# A nanobody against a gamma-butyrobetaine hydroxylase-like domain

The target is a bacterial protein containing a gamma-butyrobetaine hydroxylase-like N-terminal domain. Its site is a patch of beta strands and neighbouring loops, offering exposed backbone alongside charged and nonpolar side chains.

Target sequence: MNEKAAIPREVTRANEHDIKIIWGDNHESVFIARELRLRCQCAQCVEEMTGRKLLDPSTVPLDVKPDEIKLVGRYAIQIWWSDGHSSGIFPFVFLRKLDAEMKKLESQKFEI

Starting nanobody (VHH, 119 residues): EVQLVESGGGLVQPGRSLTLSCAASGFVFIILGPGWYRQAPGKQRELVAAIDIDGTKYADSVKGRFTISRDNAKNSIYLQMNSLRPEDTALYYCARLPPSGGDDGTDVWGQGTQVTVSS

Residues are numbered sequentially along each chain, not by an antibody scheme. All structures and outcomes here are computed, so each verdict reflects a prediction about the interface and not a laboratory measurement.

In the starting model, the nanobody's CDR1 loop forms backbone hydrogen bonds with target Arg9 and Val11, while CDR2 and CDR3 each supply a salt bridge. Every trial mutates the parent, meaning the best nanobody so far, and mutations carry forward only when the variant ranks better.

## Nonpolar contacts of CDR1 and CDR2

What happens when F29L and I53L are made together? Binder Phe29 shares a backbone hydrogen bond with target Val11 and rests against Val11, Ile69, Lys70 and Leu71, while binder Ile53 touches target Lys4, Ile7 and Gly24. The variant ranks worse. It cannot be placed reliably on the target, so its contacts are unknown. Leucine may cover less surface than the ring, but either mutation could be responsible.

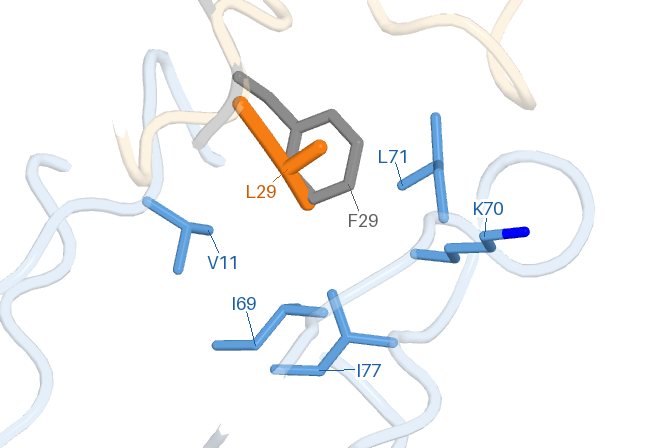
F29L is shown near target Val11, Ile69, Lys70 and Leu71, with the old side chain gray, the new one orange and target residues blue. Each close-up shows one of several predicted models, with close polar atoms joined by dashes; a bond that most other predictions lack is treated as absent in the text.

How does the pair F29Y and I31L fare? Phe29 lies on the patch just described, and binder Ile31 touches target Pro8 and pairs its backbone with that of Arg9. The modelled interaction gets stronger, and this variant becomes the parent. Tyr29 keeps the backbone bond and the packing against target Lys70 and Leu71, gives up packing against Val11 and Ile69, and adds a hydrogen bond to the Leu71 backbone. Leu31 repeats its predecessor's contacts, while binder Ile53 loses touch with target Gly24. A hydroxyl anchoring the ring is a plausible source of the gain, though the two mutations are not separated.

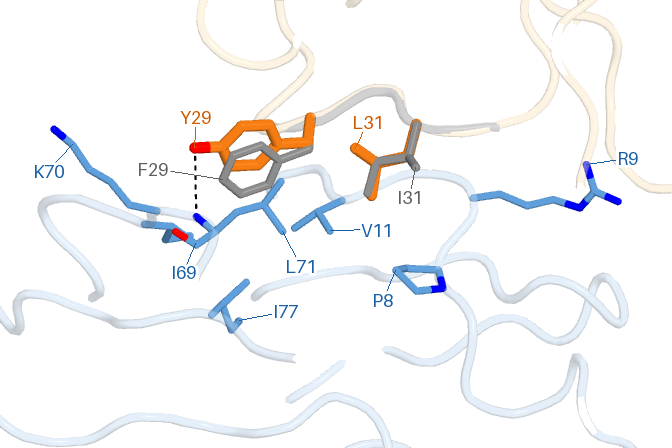
F29Y and I31L appear with target Pro8, Arg9, Val11, Ile69, Lys70 and Leu71.

## Around target Arg9 and Glu10

What do L32E and D54E do together? Binder Leu32 lies against target Arg9 and hydrogen-bonds to its backbone, whereas binder Asp54 only grazes target Lys4. The pair is predicted to be very harmful, and no dependable arrangement of the complex emerges. An acid near an arginine can look attractive, but leucine may be serving as a nonpolar cover for the arginine's hydrocarbon stem.

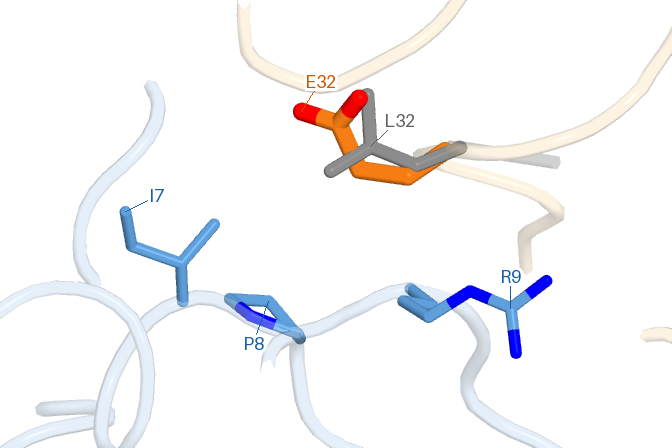
L32E is drawn beside target Ile7, Pro8 and Arg9.

What about D52E, which lengthens the binder aspartate that forms a salt bridge with target Arg9? This variant ranks better and is the new parent. Glu52 keeps the bridge, and binder Ile53 regains its contact with target Gly24. The extra methylene probably lets the charges meet while CDR2 sits more comfortably.

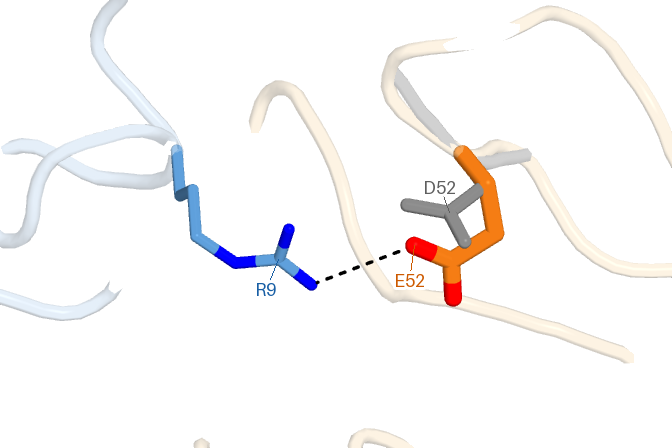
D52E is shown with target Arg9.

How does L32E behave alone, replacing the leucine that lies along target Arg9? The modelled interaction gets much weaker, with no trustworthy placement of the nanobody. This mutation is therefore enough to do harm without D54E. The same target arginine suits a glutamate at binder position 52 but not at 32, perhaps because a charge at 32 must shed water without finding a well-placed partner.

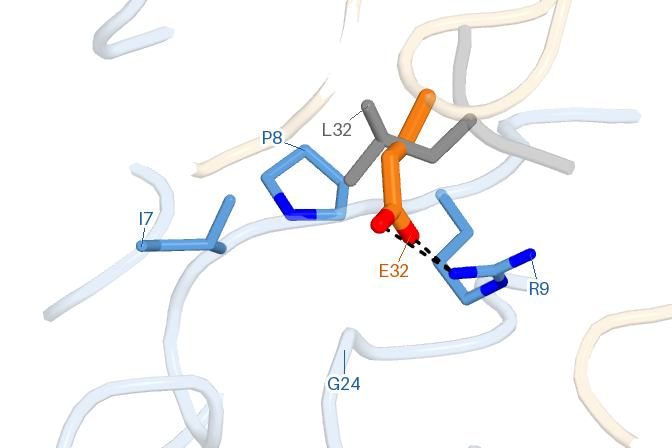
L32E appears near target Ile7, Pro8, Arg9 and Gly24.

What follows from V28I with R96K? Binder Val28 bonds to the backbone of target Val11 and touches Val11, Thr12 and Ile69, while binder Arg96 forms a salt bridge with target Glu10. The combination ranks worse. Ile28 retains all of valine's contacts and also reaches target Arg13, and Lys96 both keeps the bridge and lies against Glu10. These contacts do not explain the decline, a reminder that touching more of the target need not improve a design.

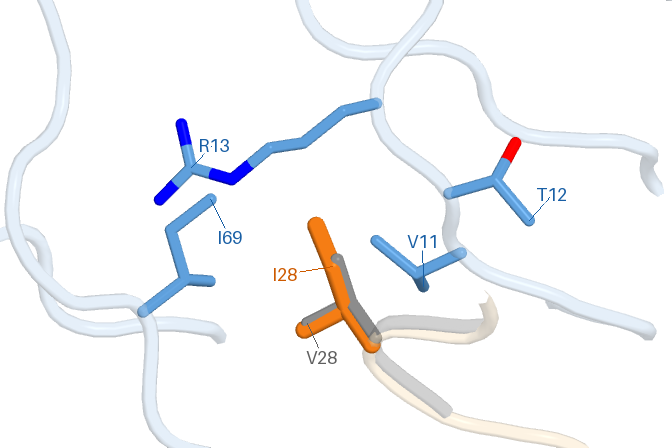
V28I is drawn with target Val11, Thr12, Arg13 and Ile69.

## The patches at target Leu71 and Ile7

How do Y29K and I53V compare with the parent? Binder Tyr29 rests on target Lys70 and Leu71 and bonds to the Val11 and Leu71 backbones, while binder Ile53 meets target Lys4, Ile7 and Gly24. Together the mutations are predicted to be harmful. Lys29 keeps the Val11 bond and touches Ile69 and Leu71, but its other hydrogen bond moves to the Ile69 backbone, and Val53 no longer reaches Gly24. Nearby, binder Val28 loses its bond and packing with target Val11, and binder Phe27 leaves target Glu10 for Arg13, Pro66 and Glu68. This suggests that CDR1 shifts at some cost to its backbone pairing.

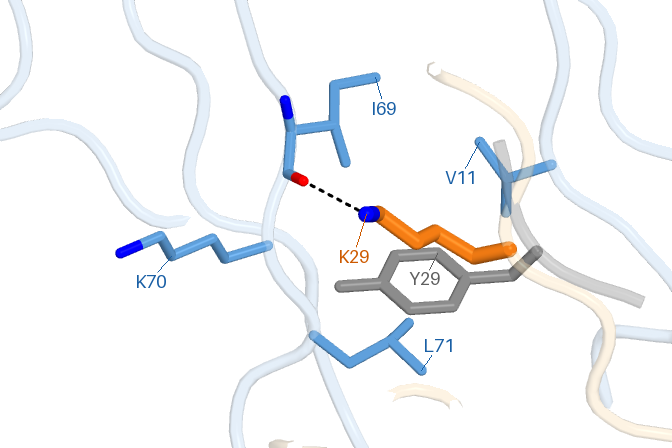
Y29K is shown among target Val11, Ile69, Lys70 and Leu71.

What is the effect of I53L with G102Y? Ile53 sits against target Lys4, Ile7 and Gly24, and binder Gly102 in CDR3 has no consistent partner on the target. The variant ranks far worse, and its position on the target is uncertain. Leucine's different branching may fit these target loops poorly, or CDR3 may need glycine's flexibility. Both variants containing I53L fall behind, but each carries a second mutation.

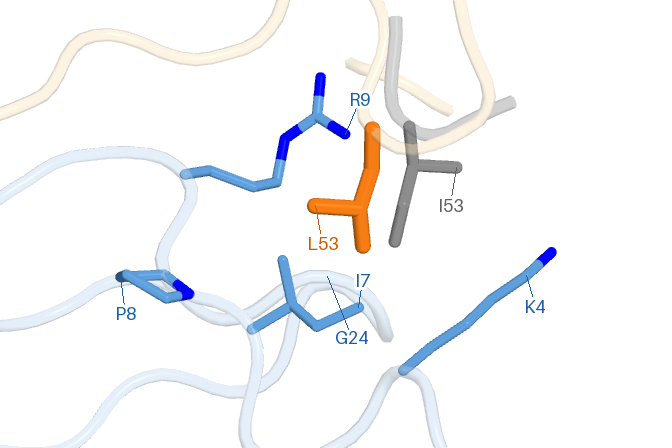
I53L is overlaid on the parent's pose, near target Lys4, Ile7, Pro8, Arg9 and Gly24.

What does Y29L do by itself, replacing the ring that lies on target Lys70 and Leu71? The modelled interaction becomes far weaker, leaving no reliable complex to inspect. Leucine has neither a broad flat face nor a hydroxyl for the Leu71 backbone, so nonpolar character alone seems insufficient here.

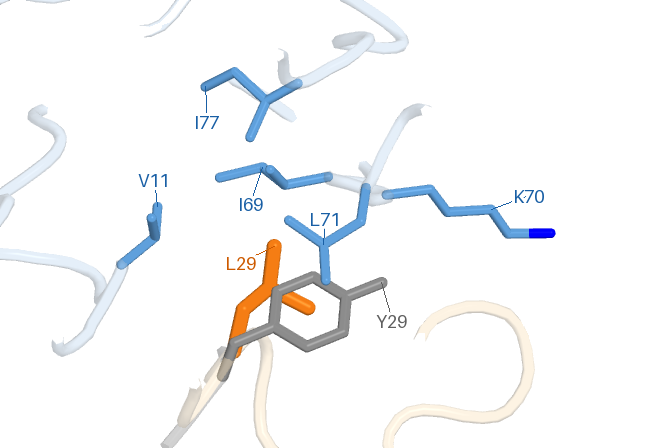
Y29L appears with target Val11, Ile69, Lys70 and Leu71.

## CDR1 along the target strand

Does I30K make a difference, given that binder Ile30 only brushes target Arg9 and Glu10? It is predicted to be very harmful, and the nanobody finds no well-defined position. A residue with little direct contact may still shape its loop, and a charged side chain could disturb the nonpolar packing that supports CDR1.

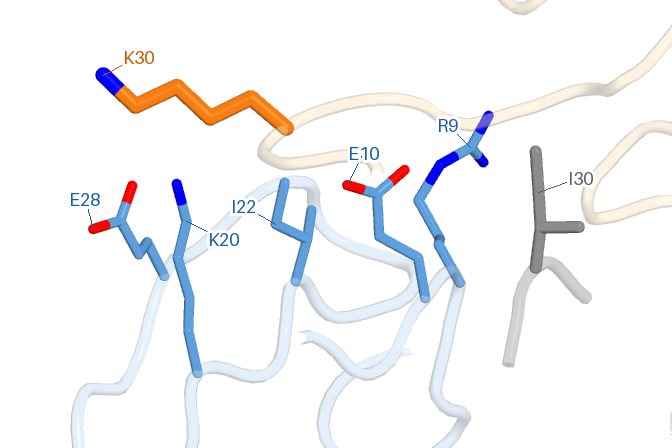
I30K is overlaid on the parent's pose, with target Arg9, Glu10, Lys20, Ile22 and Glu28.

And what of I30L, at that same light contact with target Arg9 and Glu10? The mutation is predicted to be helpful and joins the parent. Leu30 skims the same two residues, so the contacts offer no explanation. Possibly, moving the branch away from the backbone eases the loop's conformation while keeping the position nonpolar.

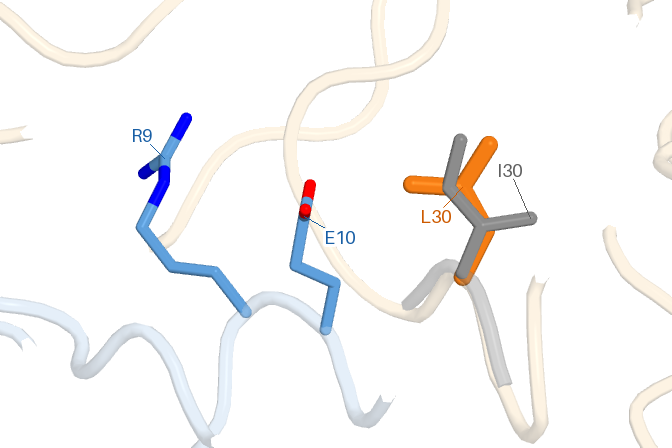
I30L is drawn beside target Arg9 and Glu10.

What if two neighbours trade identities through Y29L and L30Y? Binder Tyr29 engages target Val11, Lys70 and Leu71, whereas binder Leu30 hardly meets Arg9 and Glu10 of the target. The swap ranks far worse and yields no convincing placement. Y29L is already very harmful alone in the predictions, and a tyrosine next door does not compensate. The separate effect of L30Y remains unknown.

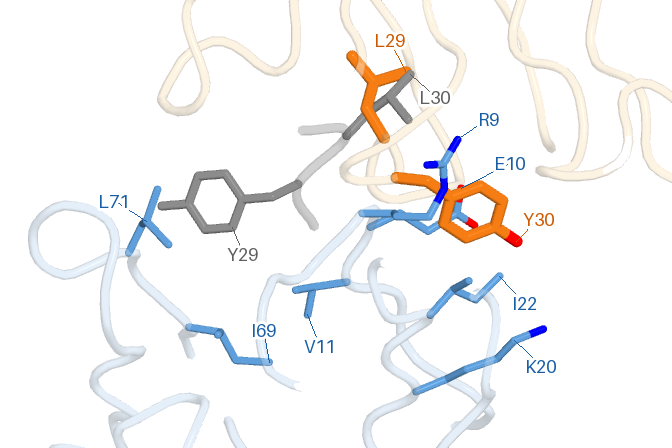
Y29L and L30Y are overlaid on the parent's pose, near target Arg9, Glu10, Val11, Ile69 and Leu71.

How does the nanobody respond to Y29W with L32Q? In the parent, Tyr29 packs against and hydrogen-bonds to target Leu71, and Leu32 does likewise with target Arg9. The modelled interaction gets much weaker, and the new contacts cannot be determined. Tryptophan is bulkier and lacks the hydroxyl, while glutamine puts a polar amide in place of hydrocarbon. Either could be the cause, so this trial does not rule out tryptophan.

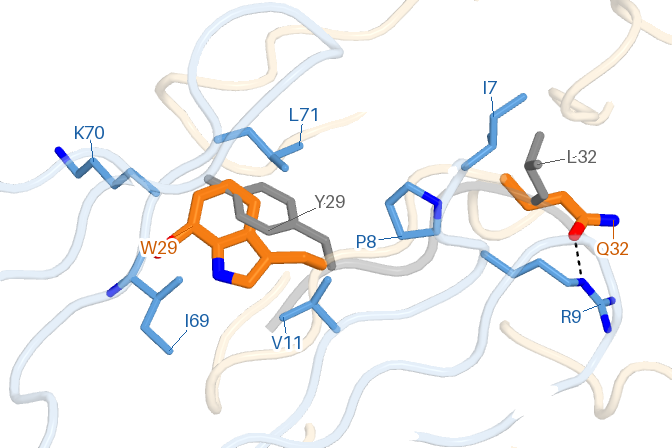
Y29W and L32Q appear with target Ile7, Pro8, Arg9, Val11, Lys70 and Leu71.

What comes of G33Y, at a binder glycine that makes only glancing contact with target Arg9? The variant ranks far worse, with no settled orientation on the target. There may be no room for a ring here, or the loop may depend on backbone angles that glycine adopts most easily.

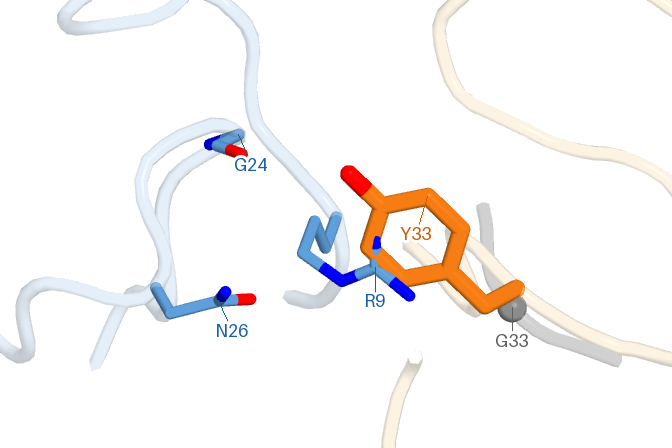
G33Y is overlaid on the parent's pose, beside target Arg9, Gly24 and Asn26.

How does Y29I fare in place of the tyrosine spanning target Lys70 and Leu71? It is predicted to be strongly harmful. Ile29 keeps the backbone bond to target Val11 and touches Val11 and Leu71, but the Lys70 contact and the hydrogen bond to Leu71 are gone. As with leucine, a shorter aliphatic side chain apparently cannot match the ring's reach.

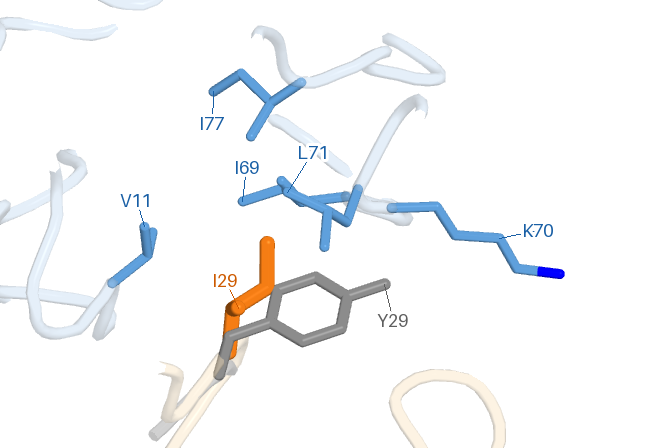
Y29I is shown with target Val11, Ile69, Lys70 and Leu71.

What happens when L32Y puts a ring where leucine lies against target Arg9? The mutation is predicted to be harmless: it ranks about the same, so the parent keeps Leu32. Tyr32 preserves the packing and backbone bond with Arg9 and also touches target Ile7. Its ring can probably cover the arginine much as leucine does, with no evident benefit from the added contact.

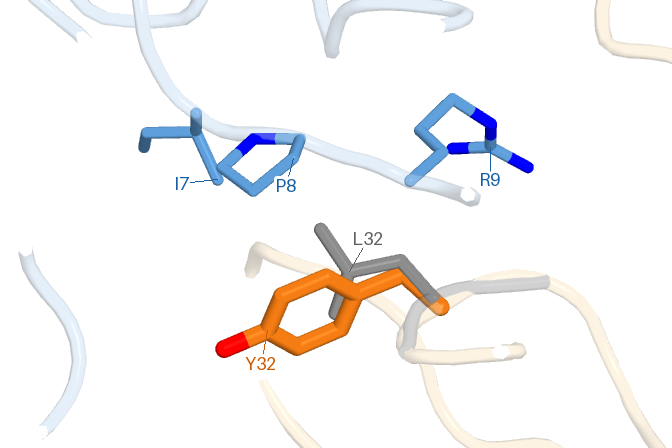
L32Y is drawn near target Ile7, Pro8 and Arg9.

What does L32K do to that same contact with target Arg9? The modelled interaction gets far weaker, and the complex has no dependable geometry. Repulsion from Arg9 may contribute, but glutamate also ranks far worse here while tyrosine is tolerated. The simplest inference is that binder position 32 needs an uncharged side chain with ample nonpolar surface.

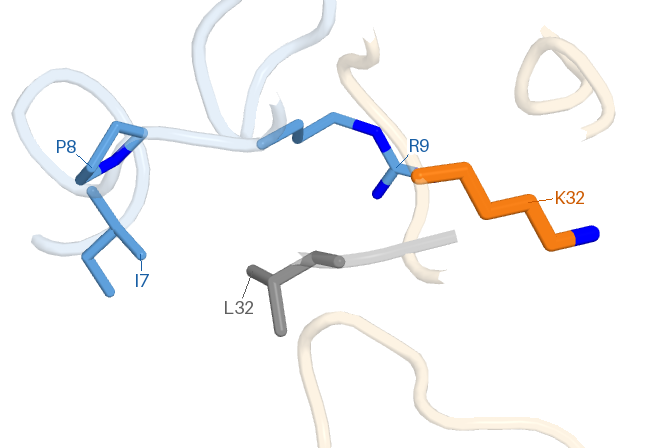
L32K is overlaid on the parent's pose, next to target Ile7, Pro8 and Arg9.

## The interface as a whole

The best design carries F29Y, I30L, I31L and D52E, and it ranks far better than the starting nanobody.

Final sequence: EVQLVESGGGLVQPGRSLTLSCAASGFVYLLLGPGWYRQAPGKQRELVAAIEIDGTKYADSVKGRFTISRDNAKNSIYLQMNSLRPEDTALYYCARLPPSGGDDGTDVWGQGTQVTVSS

Its interface is predicted with confidence. Around the CDR1 backbone pairing and the salt bridges, binder Phe27 rests on target Glu10 and Thr12, binder Pro99 on target Asn26, and binder framework residue Asn72 on target Leu71.

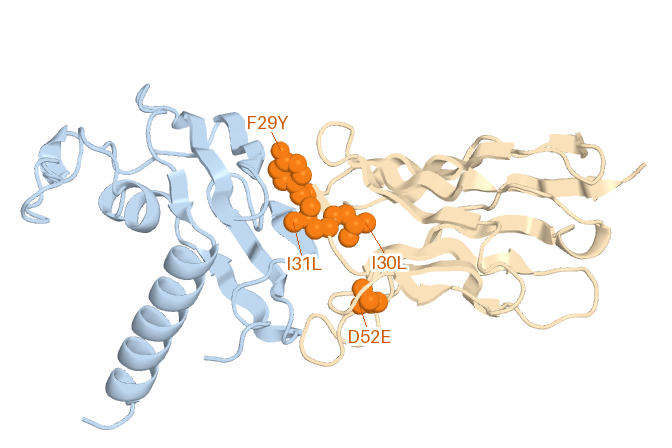
The final complex is shown with the target pale blue, the binder pale orange and the side chains that differ from the start as orange spheres.

The predictions favor a binder whose CDR1 runs along the target strand, with positions 28 and 29 bonded to the backbone of target Val11 and positions 31 and 32 to that of Arg9. Position 29 does best with tyrosine, tested alongside Leu31, which both covers target Lys70 and Leu71 and reaches the Leu71 backbone. Leucine is preferred at 30, and either leucine or tyrosine suits 32. The favored design places its interface charges on the other loops, with binder Glu52 facing target Arg9 and binder Arg96 facing target Glu10, and it keeps Ile53 against the target loops.

The predictions argue against leucine or isoleucine at binder position 29, lysine at 30, either charge at 32, and a bulky ring in place of Gly33. Keeping binder Val28, Ile53, Arg96 and Gly102 is the cautious choice, although their replacements are tested only in pairs.